Q: What chemical problem does this site on the Roadblock/LC7 domain protein from Boseongicola pose?

A: It mixes hydrophobic side chains with acidic ones across strands, helices and both chain ends. A binder must cover the greasy parts while satisfying nearby charges and backbone groups. The structures and outcomes here come from computation, not experiment.

Q: We begin with these sequences, numbered sequentially.

Target: MDVTKALDQFRADVEGCDLAAFADLNTSMILCVSASTRHAQEELDALTETAAAVLDGAISEGAQSLIGGEKAQTAITMTPVDVRVYLRASPAKSEALICLCSPDADMAKIVARGSATLASIMAEG

Starting nanobody: QVQLQESGGGLVQPGGSLRLSCAASGRTNSFVSMGWFRQAPGKGREFVASIIVFKGSTDYTDSVKGRFTISRDNAKNTMYLQMNNLKPEDTATYYCARSSEIRPRLRPEDVAHWGQGTQVTVSS

A model of the two together, with the target as the first chain:
Amino acid sequence: MDVTKALDQFRADVEGCDLAAFADLNTSMILCVSASTRHAQEELDALTETAAAVLDGAISEGAQSLIGGEKAQTAITMTPVDVRVYLRASPAKSEALICLCSPDADMAKIVARGSATLASIMAEG
Amino acid sequence: QVQLQESGGGLVQPGGSLRLSCAASGRTNSFVSMGWFRQAPGKGREFVASIIVFKGSTDYTDSVKGRFTISRDNAKNTMYLQMNNLKPEDTATYYCARSSEIRPRLRPEDVAHWGQGTQVTVSS
Repeated sequence: MDVTKALDQFRADVEGCDLAAFADLNTSMILCVSASTRHAQEELDALTETAAAVLDGAISEGAQSLIGGEKAQTAITMTPVDVRVYLRASPAKSEALICLCSPDADMAKIVARGSATLASIMAEG
Repeated sequence: QVQLQESGGGLVQPGGSLRLSCAASGRTNSFVSMGWFRQAPGKGREFVASIIVFKGSTDYTDSVKGRFTISRDNAKNTMYLQMNNLKPEDTATYYCARSSEIRPRLRPEDVAHWGQGTQVTVSS
């Protein structure tokens, strides 16, 4: 499986996603990225740091403590100018999919297709 | 945007050892698989070793199994090839490679980014 092509197909399937990135939360590193526009390395690094913070950081740990559950699988941030979706591969894994999408994007479709894409990447090799 | 630079090549006697390093600079992309290829004069680039970054799975061409070890620093953009018990047939230009392809044995056409190459010469 070519991960860049898998991310390209994901973005084509869900429409309205400018960027999809496969990342490692433990190292805060982008492993592969697909985007329709150029993004500065500082932007990509910030997205990955945010993904680690929302999925593994103090916010996630606090919620896990209060409700007695697993680490966050999905985090979504919304502004008038974009929607960002952060998906963890599984509770035991540090790999994640980061999506930067238009505010009009279909979030349910992003989560469903993104989770499937991430599962396909994780199943290979 | 990604530049790969090999180091650690040189002249060594048969039975000797070398450690190749591959440093990356620039943007982080095409990073899910990393590997080493080699090219002797008049031949195509031959697969030597690979690692799938997020799984840690490795593969080697048969002629180097048990002698060569691919590794990476967990958090760094640096990959290594430890070459032990070197033989004259290991003489070649060694290239590091990065790919977005998830497969144990990379092919040259799977490679998205090549390094500049470092010469390894094994002779008495």

What do the nanobody replacements T28I and S100A do?

A: They are expected to reduce affinity sharply, and no reliable pose emerges. Thr28 in CDR1 originally hydrogen-bonds through its backbone to target Gln41, and Ser100 in CDR3 bonds to target Asp2 and Val3. Alanine lacks serine's hydroxyl, a possible cost.

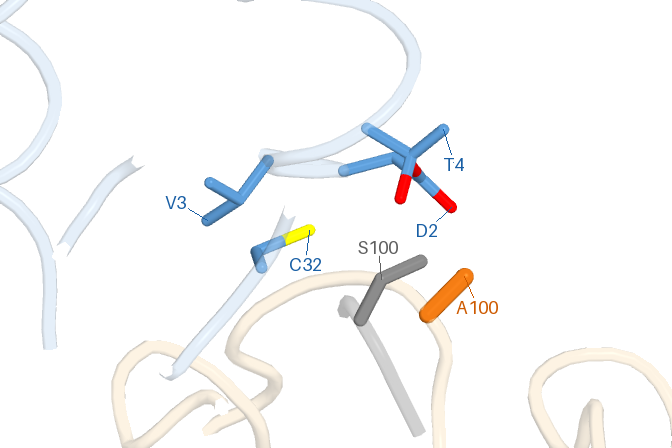
S100A overlaid on the earlier pose near target Asp2 and Val3, with the old side chain gray, the new orange and target residues blue. In every panel, a dashed line is a polar contact in that particular model; the text counts only contacts that most of the models share.

Q: What about S100R with I102T?

A: This is a far poorer predicted binder, with no dependable pose. Arginine could complement target Asp2 but may be too bulky. Threonine offers less hydrophobic surface than CDR3's Ile102, which rests against target Val3 and Glu124.

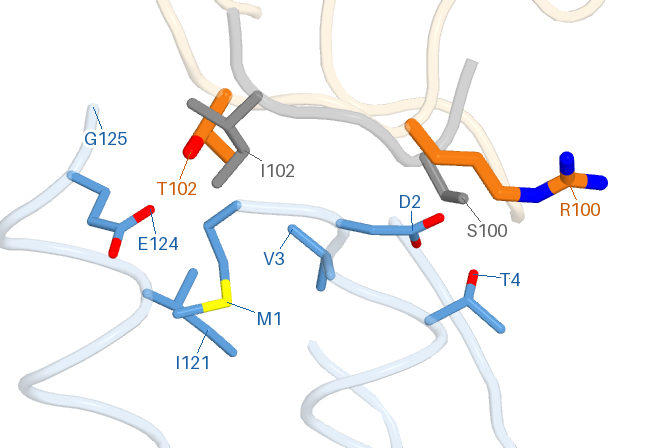
S100R and I102T near target Asp2, Val3 and Glu124.

Q: And N29D with E101V?

A: The predicted effect is positive, and both carry forward. In CDR1, Asp29 touches target Val33, whereas asparagine had no steady partner. In CDR3, Val101 gives up glutamate's hydrogen bonds but still packs against target Asp2. Removing a negative charge beside that aspartate plausibly helps.

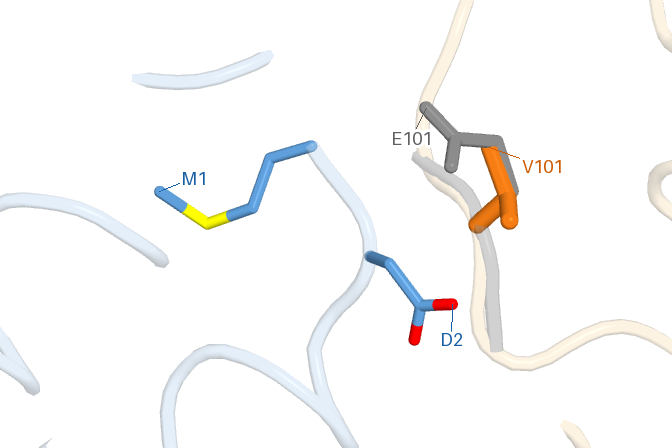
E101V beside target Met1 and Asp2.

Q: How do T28I and V101L compare with that best design so far?

A: Predicted affinity drops steeply, and the pose is uncertain. Thr28 only grazes target Ile30 and Gln41, while Val101 lies against target Asp2. The larger side chains may fit badly, but these contacts don't establish why.

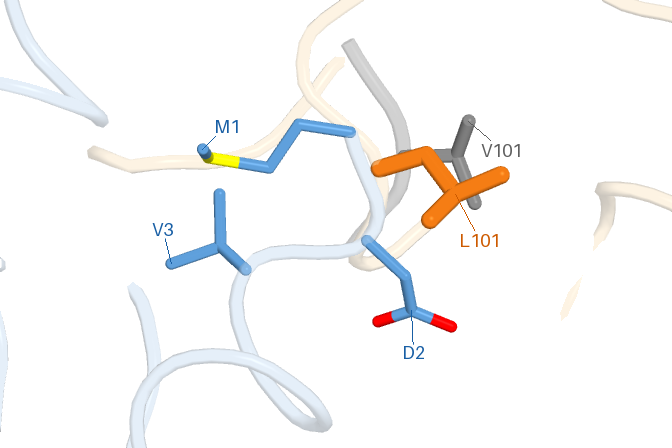
V101L overlaid on the earlier pose near target Met1, Asp2 and Val3.

Q: What happens with T28Q and F31G in CDR1?

A: They are expected to enhance affinity and are kept. The longer Gln28 reaches target Gln41 and Leu44. Gly31 loses the ring's packing on target Met29 and Leu31 but retains the backbone bond to Leu31. The loop may settle better: binder Arg27 leaves the like-charged target Arg38 and bonds to the backbone of target Ser28 and Ile30.

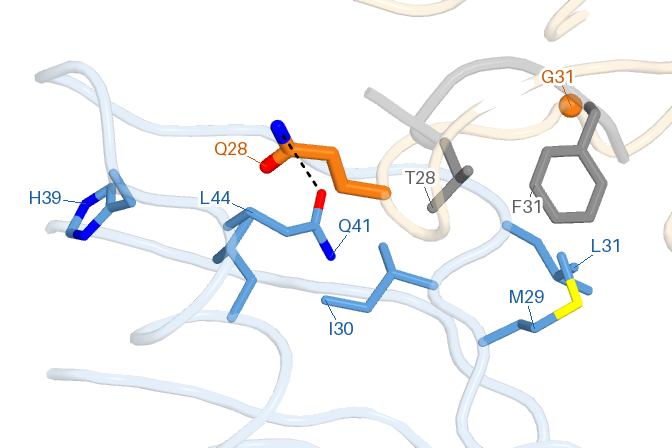
T28Q and F31G near target Met29, Leu31, Gln41 and Leu44.

Q: And R27G with S100E?

A: The predicted effect is strongly negative, leaving no trustworthy pose. Glycine cannot reproduce Arg27's side-chain bonds or its salt bridge with target Asp45, and Glu100 would put negative charge beside target Asp2. Either could be responsible.

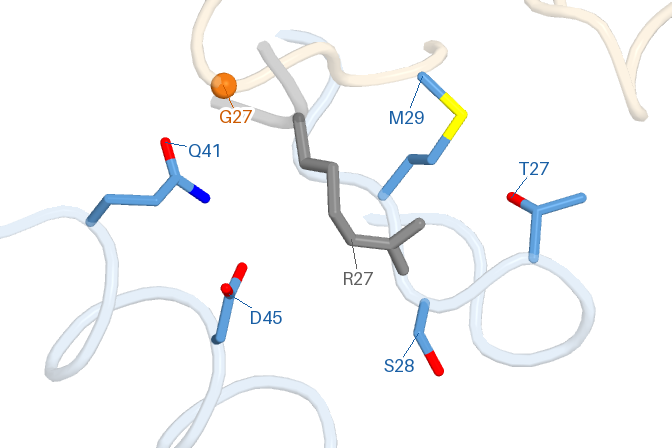
R27G overlaid on the earlier pose near target Thr27, Ser28 and Asp45.

Q: What do Q28A and G31Y give?

A: A much poorer predicted binder. Ala28 hardly reaches target Gln41. Tyr31 restores aromatic packing on target Met29 and Leu31, yet the pose shifts and binder Arg27 loses its hold on target Ser28 and Ile30. The loop's overall fit may outweigh local packing.

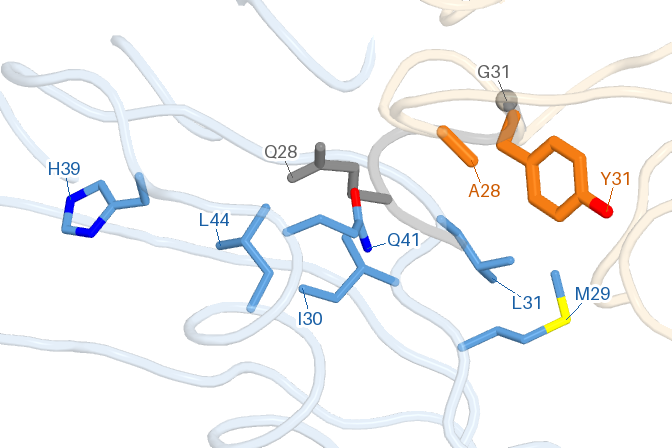
Q28A and G31Y near target Met29, Leu31, Gln41 and Leu44.

Q: How about F54Q with S100L?

A: Affinity is expected to fall substantially, and no convincing pose appears. Phe54 in CDR2 covers a largely hydrophobic patch including target Phe22, Leu31, Ile121 and Met122, which polar glutamine probably suits less well. Leu100 has no hydroxyl to offer target Asp2.

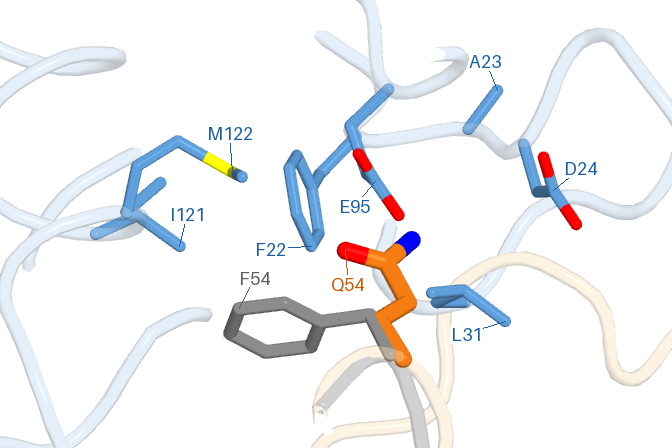
F54Q overlaid on the earlier pose near target Phe22, Leu31, Ile121 and Met122.

Q: And S30L with K55T?

A: This pair makes a better predicted binder and becomes the best design so far. In CDR1, Leu30 keeps serine's backbone pairing with target Ile30, extends it to Leu31 and adds hydrophobic packing on Met29. In CDR2, Thr55 trades lysine's bonds to target Met122 and Glu124 for one to the terminal Gly125, which binder Phe54 now also touches.

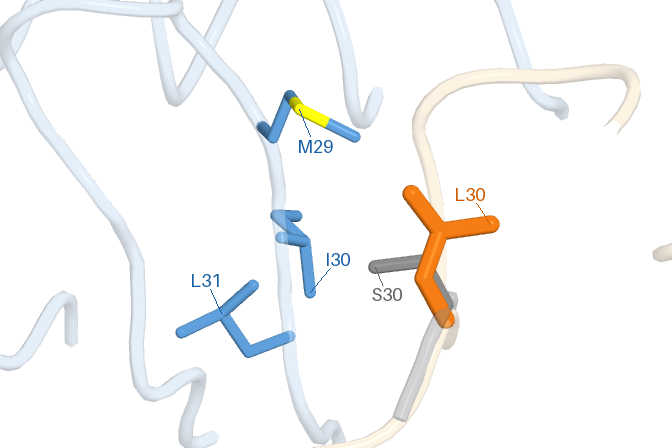
S30L beside target Met29, Ile30 and Leu31.

Q: What follows from Q28A with T55R?

A: A large negative predicted effect. Ala28 bonds through its backbone to target Gln41 but loses glutamine's packing and its hydrogen bond to target Asp45. Arg55 bonds to target Met122 and Glu124, as lysine did. Binder Arg27 also sheds contacts, suggesting a disturbed CDR1.

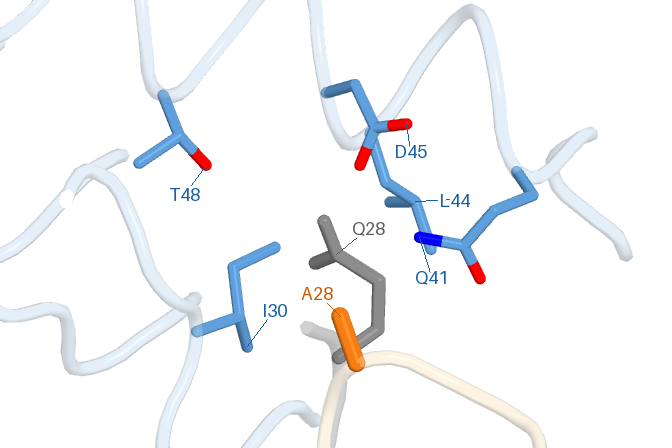
Q28A near target Ile30, Gln41, Leu44 and Asp45.

Q: And L30R with T55K?

A: These are expected to reduce affinity greatly. Arg30 preserves leucine's contacts, so those don't explain the result. Lys55 leaves target Gly125 for Met122 and Glu124, while binder Arg27 loses its bonds to target Thr27 and Ser28.

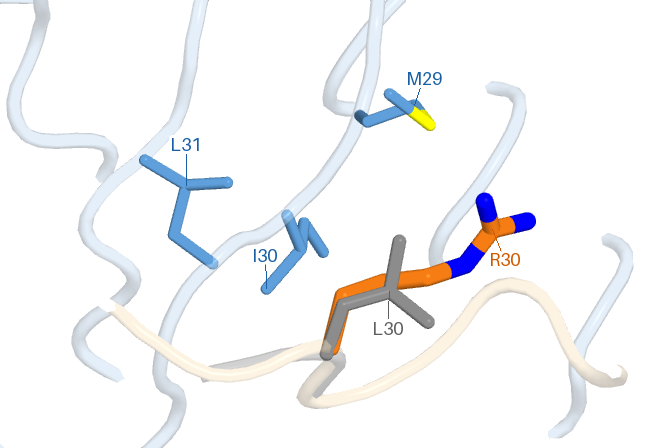
L30R beside target Met29, Ile30 and Leu31.

Q: What about R27K with I102F?

A: The variant is a far poorer predicted binder whose placement is unclear. Lysine keeps the charge but lacks the guanidinium group that can bridge the backbone of target Thr27 and Ser28. Phenylalanine may crowd Ile102's spot against target Val3 and Glu124.

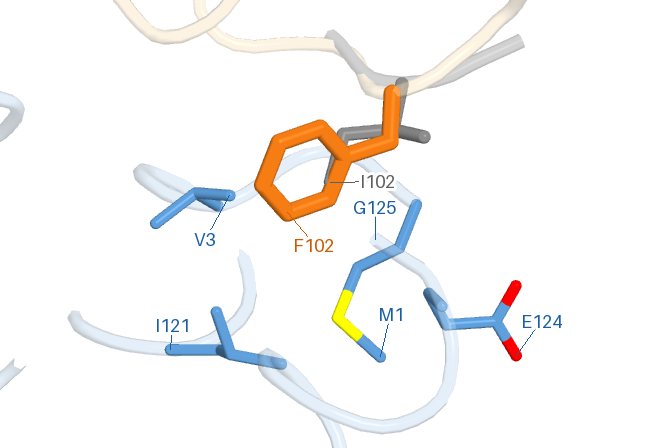
I102F near target Met1, Val3 and Glu124.

Q: How do V32P and I52D fare?

A: Their predicted effect is heavily negative, with no reliable pose. Val32 in CDR1 nestles against target Val3, Phe22 and Leu31, and proline could distort the backbone there. CDR2's Ile52 only brushes target Gly125, but aspartate would bring charge near that acidic end.

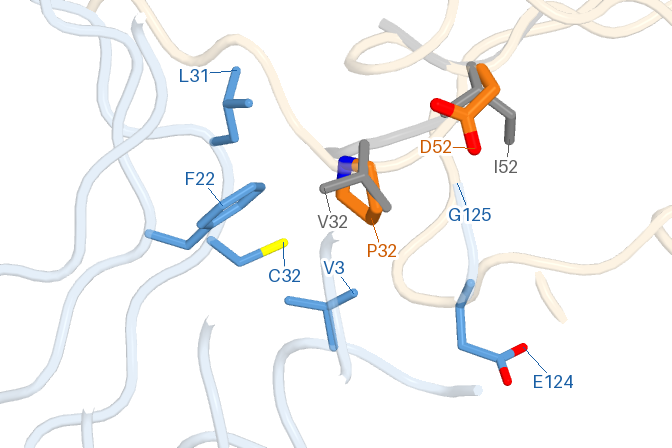
V32P and I52D overlaid on the earlier pose near target Val3, Phe22, Leu31 and Gly125.

Q: And G31R with S100P?

A: A major loss of affinity is expected, and the pose is unresolved. Gly31 pairs with target Leu31, where arginine may be too large. Proline removes both Ser100's hydroxyl and its backbone NH, threatening the bonds to target Asp2 and Val3.

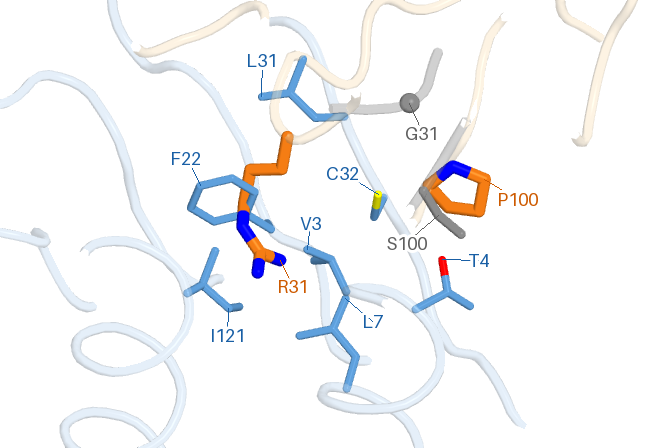
G31R and S100P overlaid on the earlier pose near target Val3, Phe22 and Leu31.

Q: What do G26Y and D29E do in CDR1?

A: They yield a much poorer predicted binder. Gly26 skims target Gln41, whereas tyrosine finds no steady partner. Glu29 loses aspartate's backbone pairing with target Ile30 and scarcely touches Val33. Binder Arg27 loses contacts too, so the extra bulk may unsettle the loop.

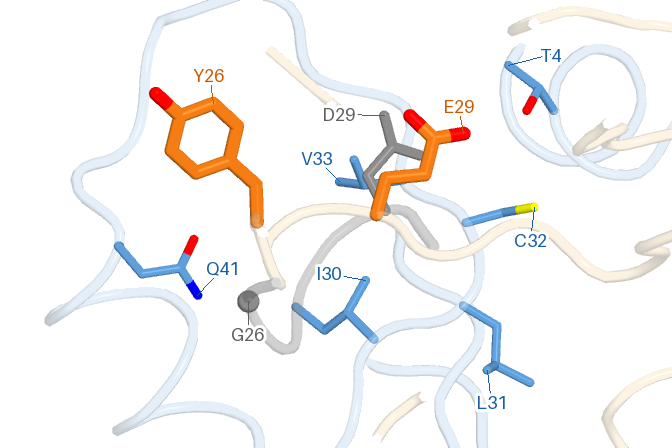
G26Y and D29E near target Ile30, Val33 and Gln41.

Q: And Q28A with L30R?

A: The predicted effect is strongly negative, without a credible pose. Alanine cannot span target Ile30, Gln41, Leu44 and Asp45 as glutamine does, and arginine puts charge where leucine meets target Met29.

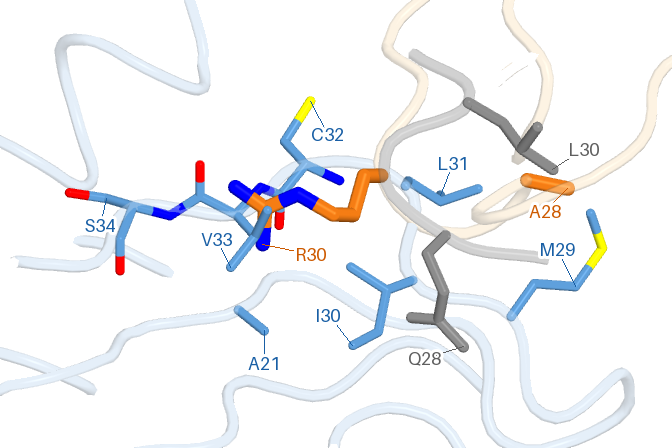
Q28A and L30R overlaid on the earlier pose near target Met29, Ile30 and Leu31.

Q: Which design is best overall?

A: The one from round nine, carrying T28Q, N29D, S30L, F31G, K55T and E101V. It is a far better predicted binder than the start, with a confidently modelled interface.

Final nanobody: QVQLQESGGGLVQPGGSLRLSCAASGRQDLGVSMGWFRQAPGKGREFVASIIVFTGSTDYTDSVKGRFTISRDNAKNTMYLQMNNLKPEDTATYYCARSSVIRPRLRPEDVAHWGQGTQVTVSS

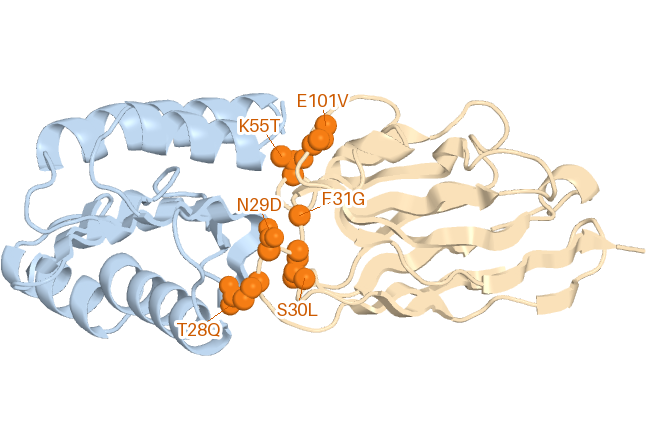
The final complex, with the target pale blue, the binder pale orange and the changed side chains as orange spheres.

Q: What does this target want from a binder?

A: Every round changes two positions, so individual preferences are inferences. The predictions favor a CDR1 whose backbone pairs with target Ile30 and Leu31. Around that pairing, the binder presents hydrogen-bonding Arg27, long polar Gln28, short Asp29, hydrophobic Leu30 and Val32, and tiny Gly31.

In CDR2, they favor aromatic Phe54 on the hydrophobic patch and compact Thr55 at the target's C-terminus, with framework Lys76 forming salt bridges to target Asp24 and Glu95. At the target's N-terminus, CDR3 is best served by small polar Ser100, neutral Val101 and aliphatic Ile102.

They disfavor negative charge beside target Asp2, bulk at binder position 31, alanine or isoleucine at 28, long basic side chains at 30 or 55, proline at 32 or 100, and changes that loosen Arg27's hold on the target backbone.